Mutating a nanobody against a Microbacteriaceae NUDIX hydrolase

The target, a NUDIX hydrolase from Microbacteriaceae: MRPDETLVQVTKNAPWLPAGGRAEAFRGGIPPHPMSMVRLLLVRGDEAFCVPRPESGRLDLPTRITGEDDPTGLQTVATLAHDVIGALCDLTFVGAVRNVVATGTADYAWPTPEAHFGLWTTAADPAIEGEWLTIAGEASSLREKHWYPIVAGVGAG

The starting nanobody: EVQVVESGGGLVQPGGSLRLSCAASGFSLGTPGYIMGWYRQAPGNQHERVAIISSDGGSQYPDSVKGRFTISRDNAKNTGYLQMNSLKSEDTAVYYCAAREIDKNRPSYWGQGTQVTVSS

The two are predicted to dock like this:
């Protein structure tokens, strides 16, 4: 954990990671490297803008993997935001999920020992089709998302 | 039915090059939210990730192949590629094309594999 990060959840032995792997959700700091994936959080009241995944149809935040020449994800998230919003906008890094996996399995798709999945926000409205899903409350379908702990203490209070 | 099929493997000398192809069917490689990748498995070892690429062109590589291998795709042909340069004996493996949704940590669809052998 880096000095300006606030750790909000640790999932030890996370079942979606190789044996002994953990997931750390944190707020604050600067975008860490290596950044493997960026997510865009657009908020309207207590709702987040989501888009469907192509096979499952499951709704989640607009998301993009980063390229090798963008280790903090800043260029990738700017491009993602432009594609979603249709305009240049100021982006704020909210936090990330950090996978900590000392030894990956052969089919583990992300870097070791660390990989990051960052969350950025802005005040702009989306210019593409999507769904607005409630963030707060026990009925929210977003509560199961790995990034959710990053926002649960901020928006829900 | 979602399928991916690899081709282009073969025997090559150290320092040589090969280009692998991955023909996709049942989905479009250009569809937002899909990731296509290449994995390899040497005898006695587990699968190792060698490259992934998103529908919008972002790509990632492990240090073992960085600078030597390049993943790409041609959306019009619905085909992915792996250009392998400066091949070494340790690159000998069966190479697999694989696909997944962007939020998954593991591929959902695997090809049958194509053998690459780097030998003098």
């Amino acid at each position: 954990m880096r000095p300006d990060e606030t750790l909000v959840q640790v999932t030890k032995n996370a079942p979606w990671l190789p044996a002994g792997g953990r997931a750390e959700a944190f707020r604050g700091g600067i975008p860490p490297h290596p950044m493997s994936m960026v997510r865009l959080l657009l908020v309207r009241g207590d709702e987040a803008f989501c888009v469907p995944r192509p096979e499952s149809g499951r709704l989640d935040l607009p998301t993009r993997i980063t390229g090798e020449d963008d280790p903090t994800g800043l260029q990738t998230v700017a491009t993602l935001a432009h594609d979603v919003i249709g305009a240049l906008c100021d982006l704020t890094f909210v936090g990330a999920v950090r996978n900590v996996v000392a030894t990956g399995t052969a089919d583990y798709a992300w870097p070791t020992p660390e990989a990051h999945f960052g969350l950025w926000t802005t005040a702009a409205d989306p210019a593409i089709e999507g769904e607005w899903l409630t963030i707060a409350g026990e009925a929210s379908s977003l509560r199961e998302k790995h990034w959710y702990p990053i926002v649960a203490g901020v928006g829900a209070g | 039915e979602v399928q991916v099929v690899e081709s282009g493997g073969g025997l090559v000398q150290p320092g040589g090059s090969l280009r692998l192809s991955c023909a996709a069917s049942g989905f479009s490689l250009g569809t937002p939210g899909y990731i296509m990748g290449w994995y390899r498995q040497a005898p006695g070892n587990q699968h190792e990730r060698v490259a992934i690429i998103s529908s919008d062109g972002g790509s990632q590589y492990p240090d073992s192949v960085k600078g030597r291998f390049t993943i790409s795709r041609d959306n019009a042909k619905n085909t992915g590629y792996l250009q392998m340069n400066s091949l070494k004996s340790e690159d000998t493996a069966v190479y697999y094309c694989a696909a997944r949704e962007i939020d998954k940590n593991r591929p959902s669809y695997w090809g049958q594999g194509t053998q690459v052998t780097v030998s003098s």

Residues are numbered sequentially along each chain, not by an antibody scheme. All structures and binding outcomes here come from computation, and none has been measured.

The site spans strands and loops of the target. The strands present the basic residues Arg39, Arg53 and Arg64, the acidic Asp60, and the hydrophobic Met37 and Ile65. The loops add Pro54, Glu55, Ser56, Glu68 and a stretch that includes Asp107, Ala109 and Trp110.

All three of the nanobody's binding loops, or CDRs, take part. At the start, CDR1 rests on target Pro54 and Ile65, CDR2 runs from Arg64 to Glu68, and CDR3 reaches across Arg39, Arg53 and Glu55. Framework residues join CDR3 against the target loop around Asp107. Each candidate is made from the best design so far, called the parent, and compared with it.

1. S54G + Y61R scores far above the starting design and becomes the parent. In CDR2, Tyr61 lies against target Glu68 and hydrogen-bonds to it through the backbone. Arg61 keeps these contacts and adds a salt bridge, an attraction between opposite charges. Gly54 gives up the serine's contact with target Ile65, while binder Gln60 gains packing against target Trp110 and binder Asp56 loses packing against target Arg64. The new charge pair is a plausible source of the gain, but the mutations are not tested separately.

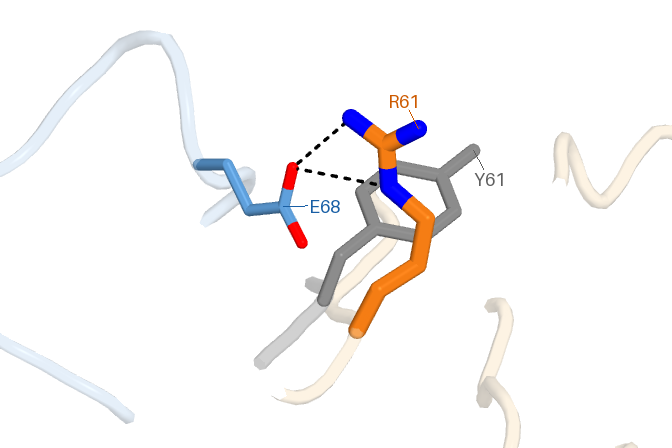
Y61R beside target Glu68, with the old side chain in gray, the new one in orange and the target in blue. Dashes in these pictures mark polar contacts in a single prediction; some don't hold up in repeat predictions, and the text doesn't count them.

2. Y34R + R61Y scores below the parent and is set aside. In CDR1, Arg34 retains the tyrosine's packing against target Pro54 and Glu55 and adds a salt bridge to Glu55. Tyr61 cannot form the bridge to target Glu68, which passes to binder Lys66, and binder Asp103 loses its bridge to target Arg39. Salt bridges seem not to be interchangeable: gaining them in one place need not repay losing them in another.

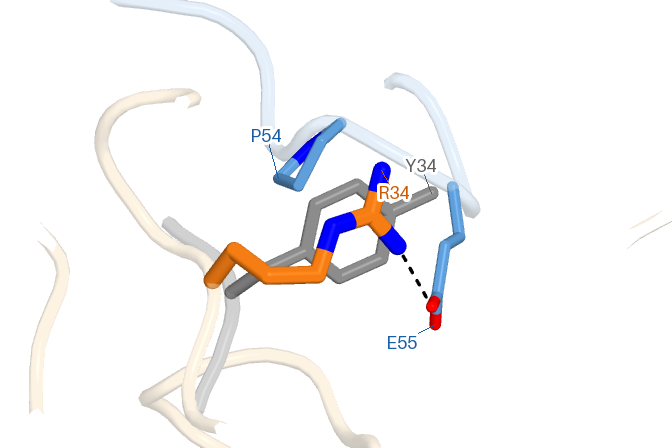
Y34R with target Pro54 and Glu55.

3. With S59M + I102L, the candidate falls far below the parent. It cannot be placed reliably on the target, so only the old contacts can be read. Binder Ser59 pairs backbone to backbone with target Glu68, and Ile102 in CDR3 nestles among target Met37, Arg53, Thr63, Arg64 and Ile65. Leucine branches farther from the backbone than isoleucine and may fit that space poorly, though the longer methionine could also be responsible.

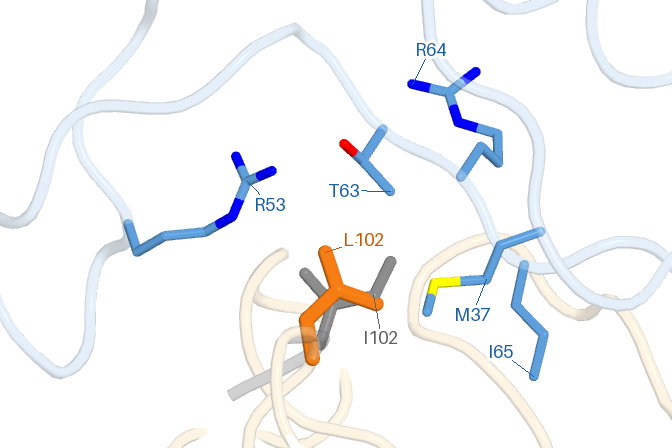
I102L among target Met37, Arg53, Thr63, Arg64 and Ile65.

4. D103G + N105P also scores far below the parent, with no dependable model of the complex. In the parent's CDR3, Asp103 forms salt bridges with target Arg39 and Arg53, while Asn105 only grazes the target. Glycine removes the charge and loosens the backbone, whereas proline restricts the backbone and removes its hydrogen-bond donor. Either could upset the loop.

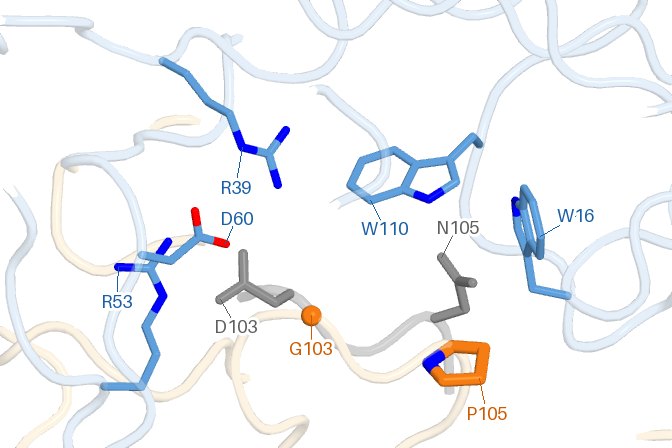
D103G + N105P laid onto the parent's pose, with target Trp16, Arg39, Arg53, Asp60 and Trp110.

5. Y34L + G58A scores above the parent, and both mutations are carried forward. Leu34 stays on target Pro54 but lacks the tyrosine's contact with Glu55. In CDR2, Ala58 rests on target Ile65, which glycine hardly reaches. A methyl group suits that hydrophobic neighbor and may contribute to the gain, which comes despite losses elsewhere, including the salt bridge from binder Arg106 to target Asp107.

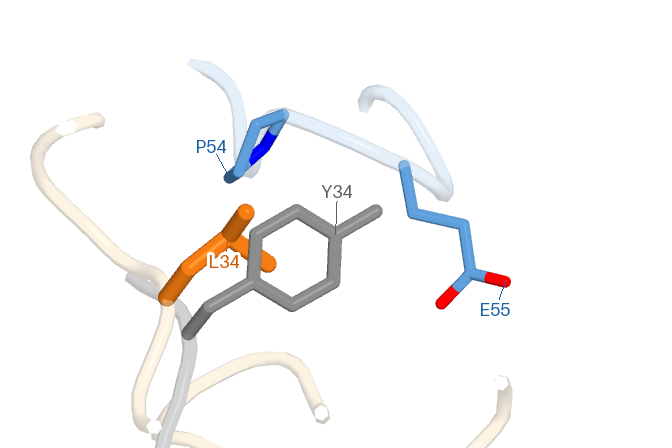
Y34L beside target Pro54 and Glu55.

6. I53W + R61H lands far below the parent. His61 still touches and hydrogen-bonds to target Glu68, but histidine is mostly neutral and the salt bridge disappears. Binder position 53, also in CDR2, only brushes target Ile65 with either side chain. The bulky tryptophan might strain the nanobody's own loop, although the contacts do not show this or fully explain so large a drop.

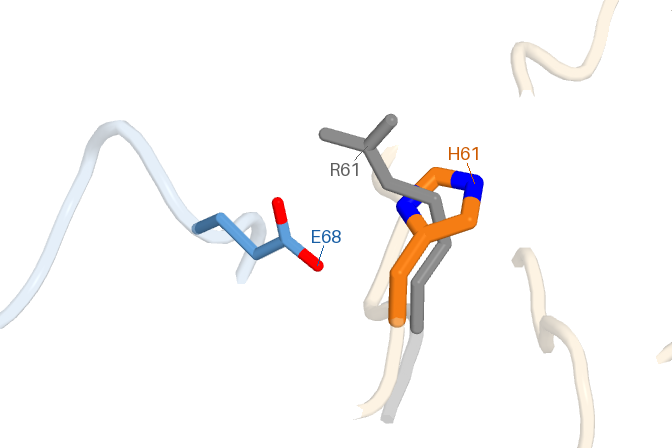
R61H next to target Glu68.

7. The candidate carrying R61K + E101Y scores far below the parent, and its position on the target is uncertain. In the parent's CDR3, Glu101 hydrogen-bonds to target Ser56 and to the backbone of Glu55 and Ser56, despite the like charge on Glu55. A tyrosine ring is unlikely to reproduce that arrangement. Lys61 keeps the positive charge that pairs with target Glu68, so E101Y is the likelier cause, though unproven.

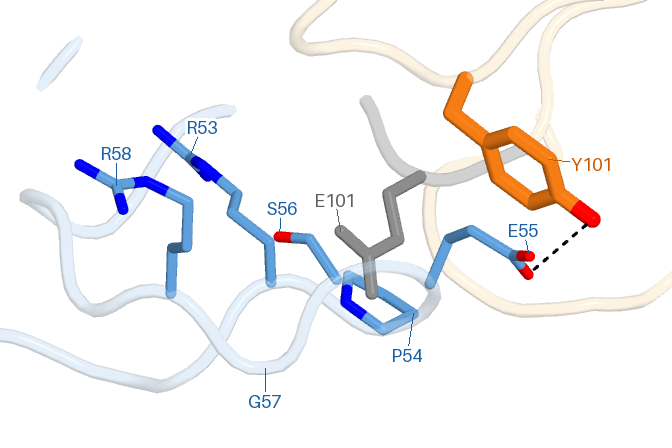
E101Y against the target segment from Arg53 to Arg58.

8. D103Q + S108R, both in CDR3, comes in below the parent. Gln103 replaces a like-charge approach to target Asp60 with a hydrogen bond, but sacrifices the salt bridge to Arg53. Arg108 loses the serine's hydrogen bond to target Glu55 and finds no stable partner, and binder Tyr109 also lets go of Glu55. Placing a positive residue near an acid does not guarantee that they pair.

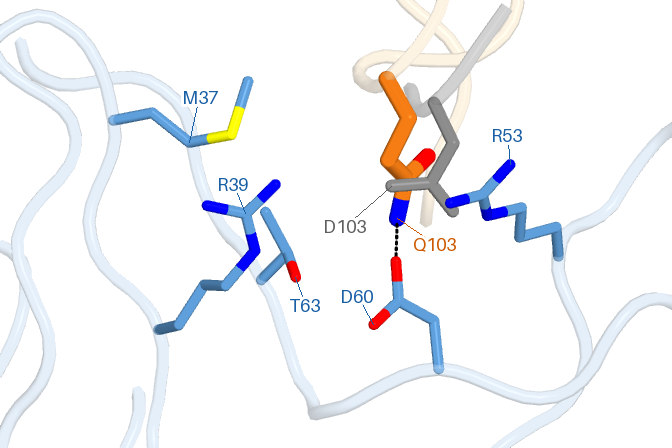
D103Q with target Met37, Arg39, Arg53, Asp60 and Thr63.

9. L34I + D56G scores below the parent. Ile34 sits on target Pro54 much as leucine does. The clearer change is in CDR2, where Asp56 forms a salt bridge with target Arg64 and Gly56 makes no lasting contact. Losing that charge pair is the simplest inference for the decline.

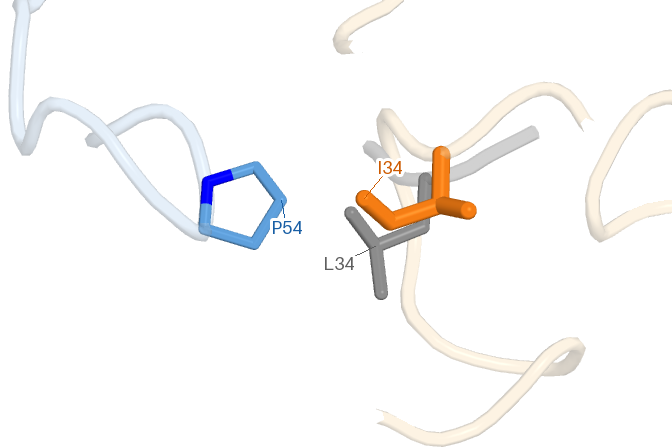
L34I beside target Pro54.

10. R61H + D103W puts the candidate far below the parent, with no trustworthy bound arrangement. The mutations remove the charges that pair binder Arg61 with target Glu68 and binder Asp103 with target Arg53. Tryptophan also brings a large ring to a spot that holds a short acid, so crowding may add to the damage.

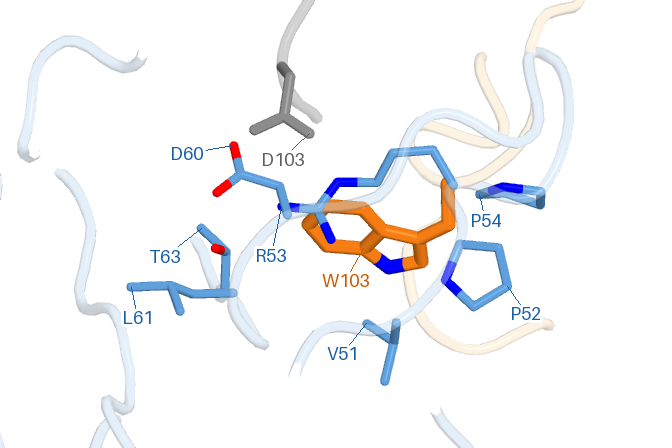
D103W laid onto the parent's pose, with target residues including Arg53, Pro54, Asp60 and Thr63.

11. L34R + R100F scores above the parent and replaces it. Arg34 trades packing on target Pro54 for a salt bridge with Glu55. In CDR3, Arg100 has no consistent partner, whereas Phe100 lays its hydrophobic ring on target Ala109. Binder His47 gains contact with target Asp107 and binder Ile35 with target Trp110, while binder Ile52 leaves target Ile65. Either mutation may drive the gain. Arg34 also appears in candidate 2, which suggests that the trouble there is the loss of Arg61.

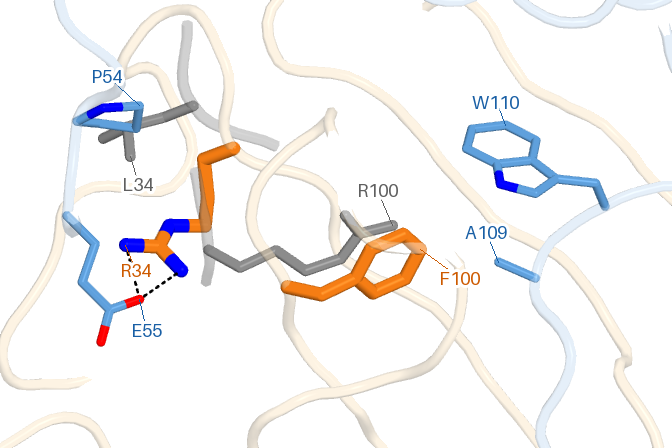
L34R + R100F with target Pro54, Glu55, Ala109 and Trp110.

12. R34T + I52V scores about level with the parent, which is retained. Thr34 exchanges the salt bridge to target Glu55 for contact with Pro54. In CDR2, the shorter Val52 loses the isoleucine's packing on target Trp110 and only skims Ile65 and Ala109. Both binder positions appear to tolerate some change, unless opposing effects cancel.

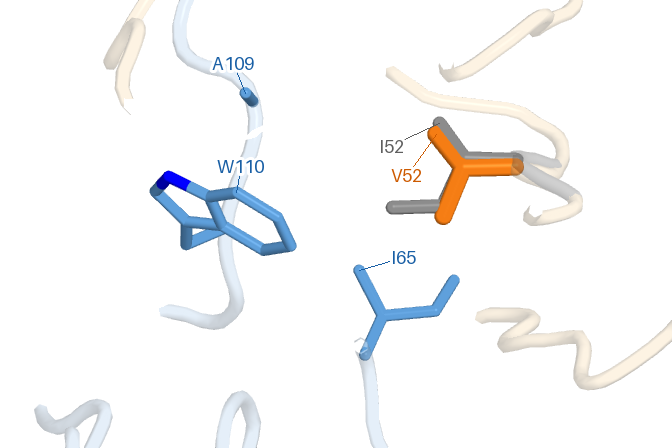
I52V near target Ile65, Ala109 and Trp110.

13. D103N + K104L drops far below the parent. Asparagine is close to aspartate in size but neutral, and Asn103 loses the salt bridges to target Arg39 and Arg53, hydrogen-bonding to the backbone of Trp16 instead. Its CDR3 neighbor Leu104 keeps the lysine's backbone hydrogen bond to target Trp110 and adds packing on Met37. Since position 104 loses no target contact, the result points toward the charge at 103, without isolating it.

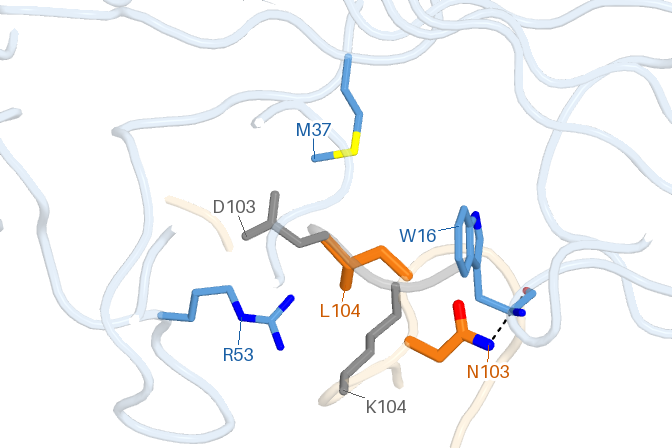
D103N + K104L with target Trp16, Met37 and Arg53, the parent laid onto the candidate's pose.

14. G33M + R34H roughly ties with the parent and is not adopted. In CDR1, Met33 packs against target Arg53 and Pro54, where glycine makes little contact, and His34 rests on Pro54 in place of the bridge to Glu55. Packing grows elsewhere too, but binder Asp56 loses its salt bridge with target Arg64. The added packing may simply offset the lost charge pairs.

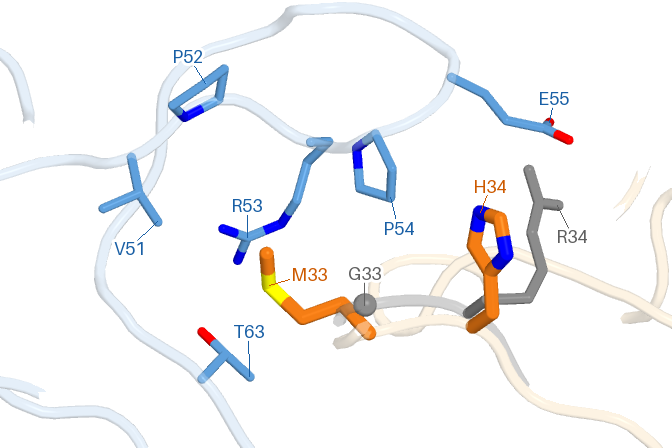
G33M + R34H with target Val51 through Glu55 and Thr63.

15. G54S + R61Y, which restores the starting residues at both positions, scores below the parent. Ser54 regains contact with target Ile65, while Tyr61 touches Glu68 without a salt bridge. Binder Lys66 again takes over that bridge, and binder Ile35 loses its packing on target Ile65 and Trp110. The result agrees with candidate 1 in favoring Gly54 and Arg61 together.

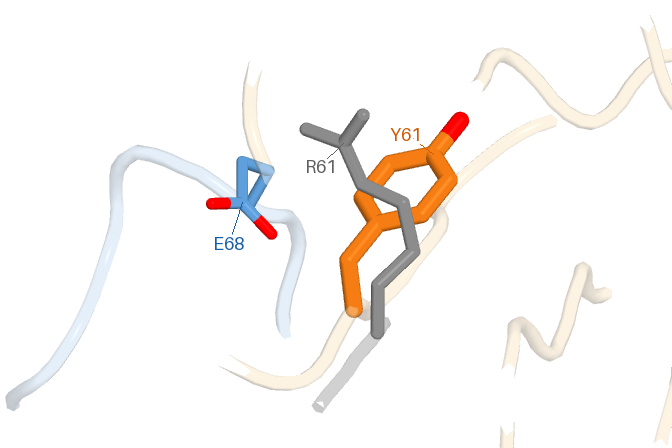
R61Y beside target Glu68.

16. D103G + N105V scores far below the parent and yields no reliable placement. Gly103 removes the acid that pairs with target Arg39 and Arg53. In this parent, binder Asn105 is also well engaged: it hydrogen-bonds to target Trp110 and the backbones of Trp16 and Ala109, and lies against Tyr108 and Trp110. Valine's side chain cannot hydrogen-bond, so both mutations may be costly.

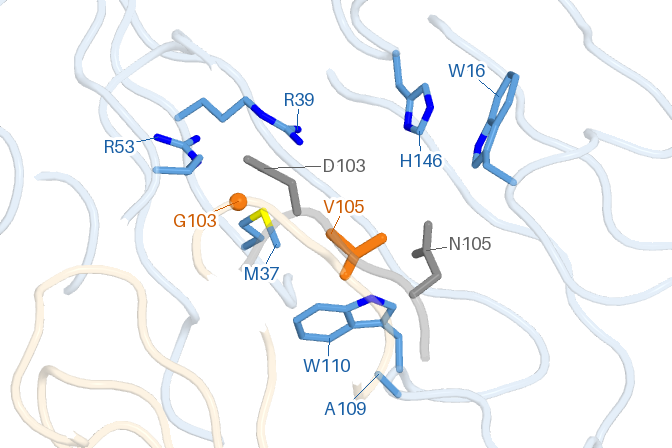
D103G + N105V laid onto the parent's pose, with target residues including Trp16, Arg39, Arg53, Ala109 and Trp110.

17. A58L + P107H falls far below the parent. Both original residues touch the target only lightly in the parent. Leu58 now presses on target Arg64 and Gly67, and His107 in CDR3 lies along target Asp107, Tyr108 and Ala109, with a backbone hydrogen bond to Asp107. Framework contacts shift, and binder His47 loses its hold on target Asp107. The contacts alone do not explain the size of the fall. Leucine may crowd the interface, or CDR3 may need proline to keep its shape.

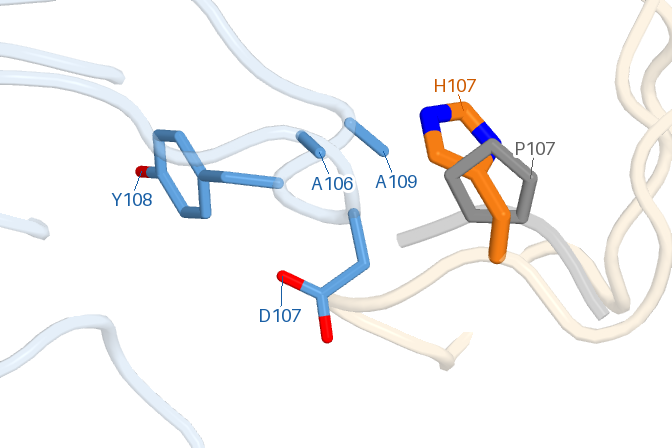
P107H with target Ala106, Asp107, Tyr108 and Ala109.

The best design overall is candidate 11, which differs from the start by Y34R + S54G + G58A + Y61R + R100F. It scores far above the starting nanobody, and its interface is predicted with confidence.

Its sequence: EVQVVESGGGLVQPGGSLRLSCAASGFSLGTPGRIMGWYRQAPGNQHERVAIIGSDGASQRPDSVKGRFTISRDNAKNTGYLQMNSLKSEDTAVYYCAAFEIDKNRPSYWGQGTQVTVSS

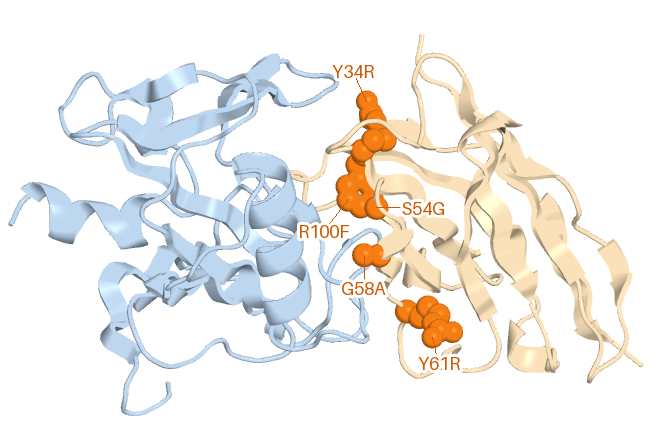
The whole final complex, with the target in pale blue, the binder in pale orange and the side chains that differ from the start as orange spheres.

The predictions favor a binder that matches this target's charges position by position. The strongest case is for Asp103 facing target Arg39 and Arg53, since every candidate that replaces it scores lower, even with the similar asparagine. Every candidate that replaces Arg61, opposite target Glu68, also scores lower. Asp56 against target Arg64 has weaker support. Because all the mutations come in pairs, these assignments remain inferences.

Around those charges, the favored CDR3 has Glu101 hydrogen-bonding to the target's Glu55 and Ser56, Ile102 filling the space by target Met37 and Ile65, and a polar Asn105 bonding to target Trp16, Ala109 and Trp110. It also has a hydrophobic Phe100 on target Ala109 and retains Pro107. In CDR2, the best design keeps small residues, Gly54 and Ala58, near target Ile65. Binder position 34 is more forgiving and can either pair with target Glu55 or rest on Pro54.

The predictions disfavor neutralizing binder positions 61 or 103, disturbing the run from Glu101 to Asn105, and the combinations that add bulk at binder positions 53 or 58. Extra contact alone is not enough, and the favored designs add it while keeping the central charge pairs in place.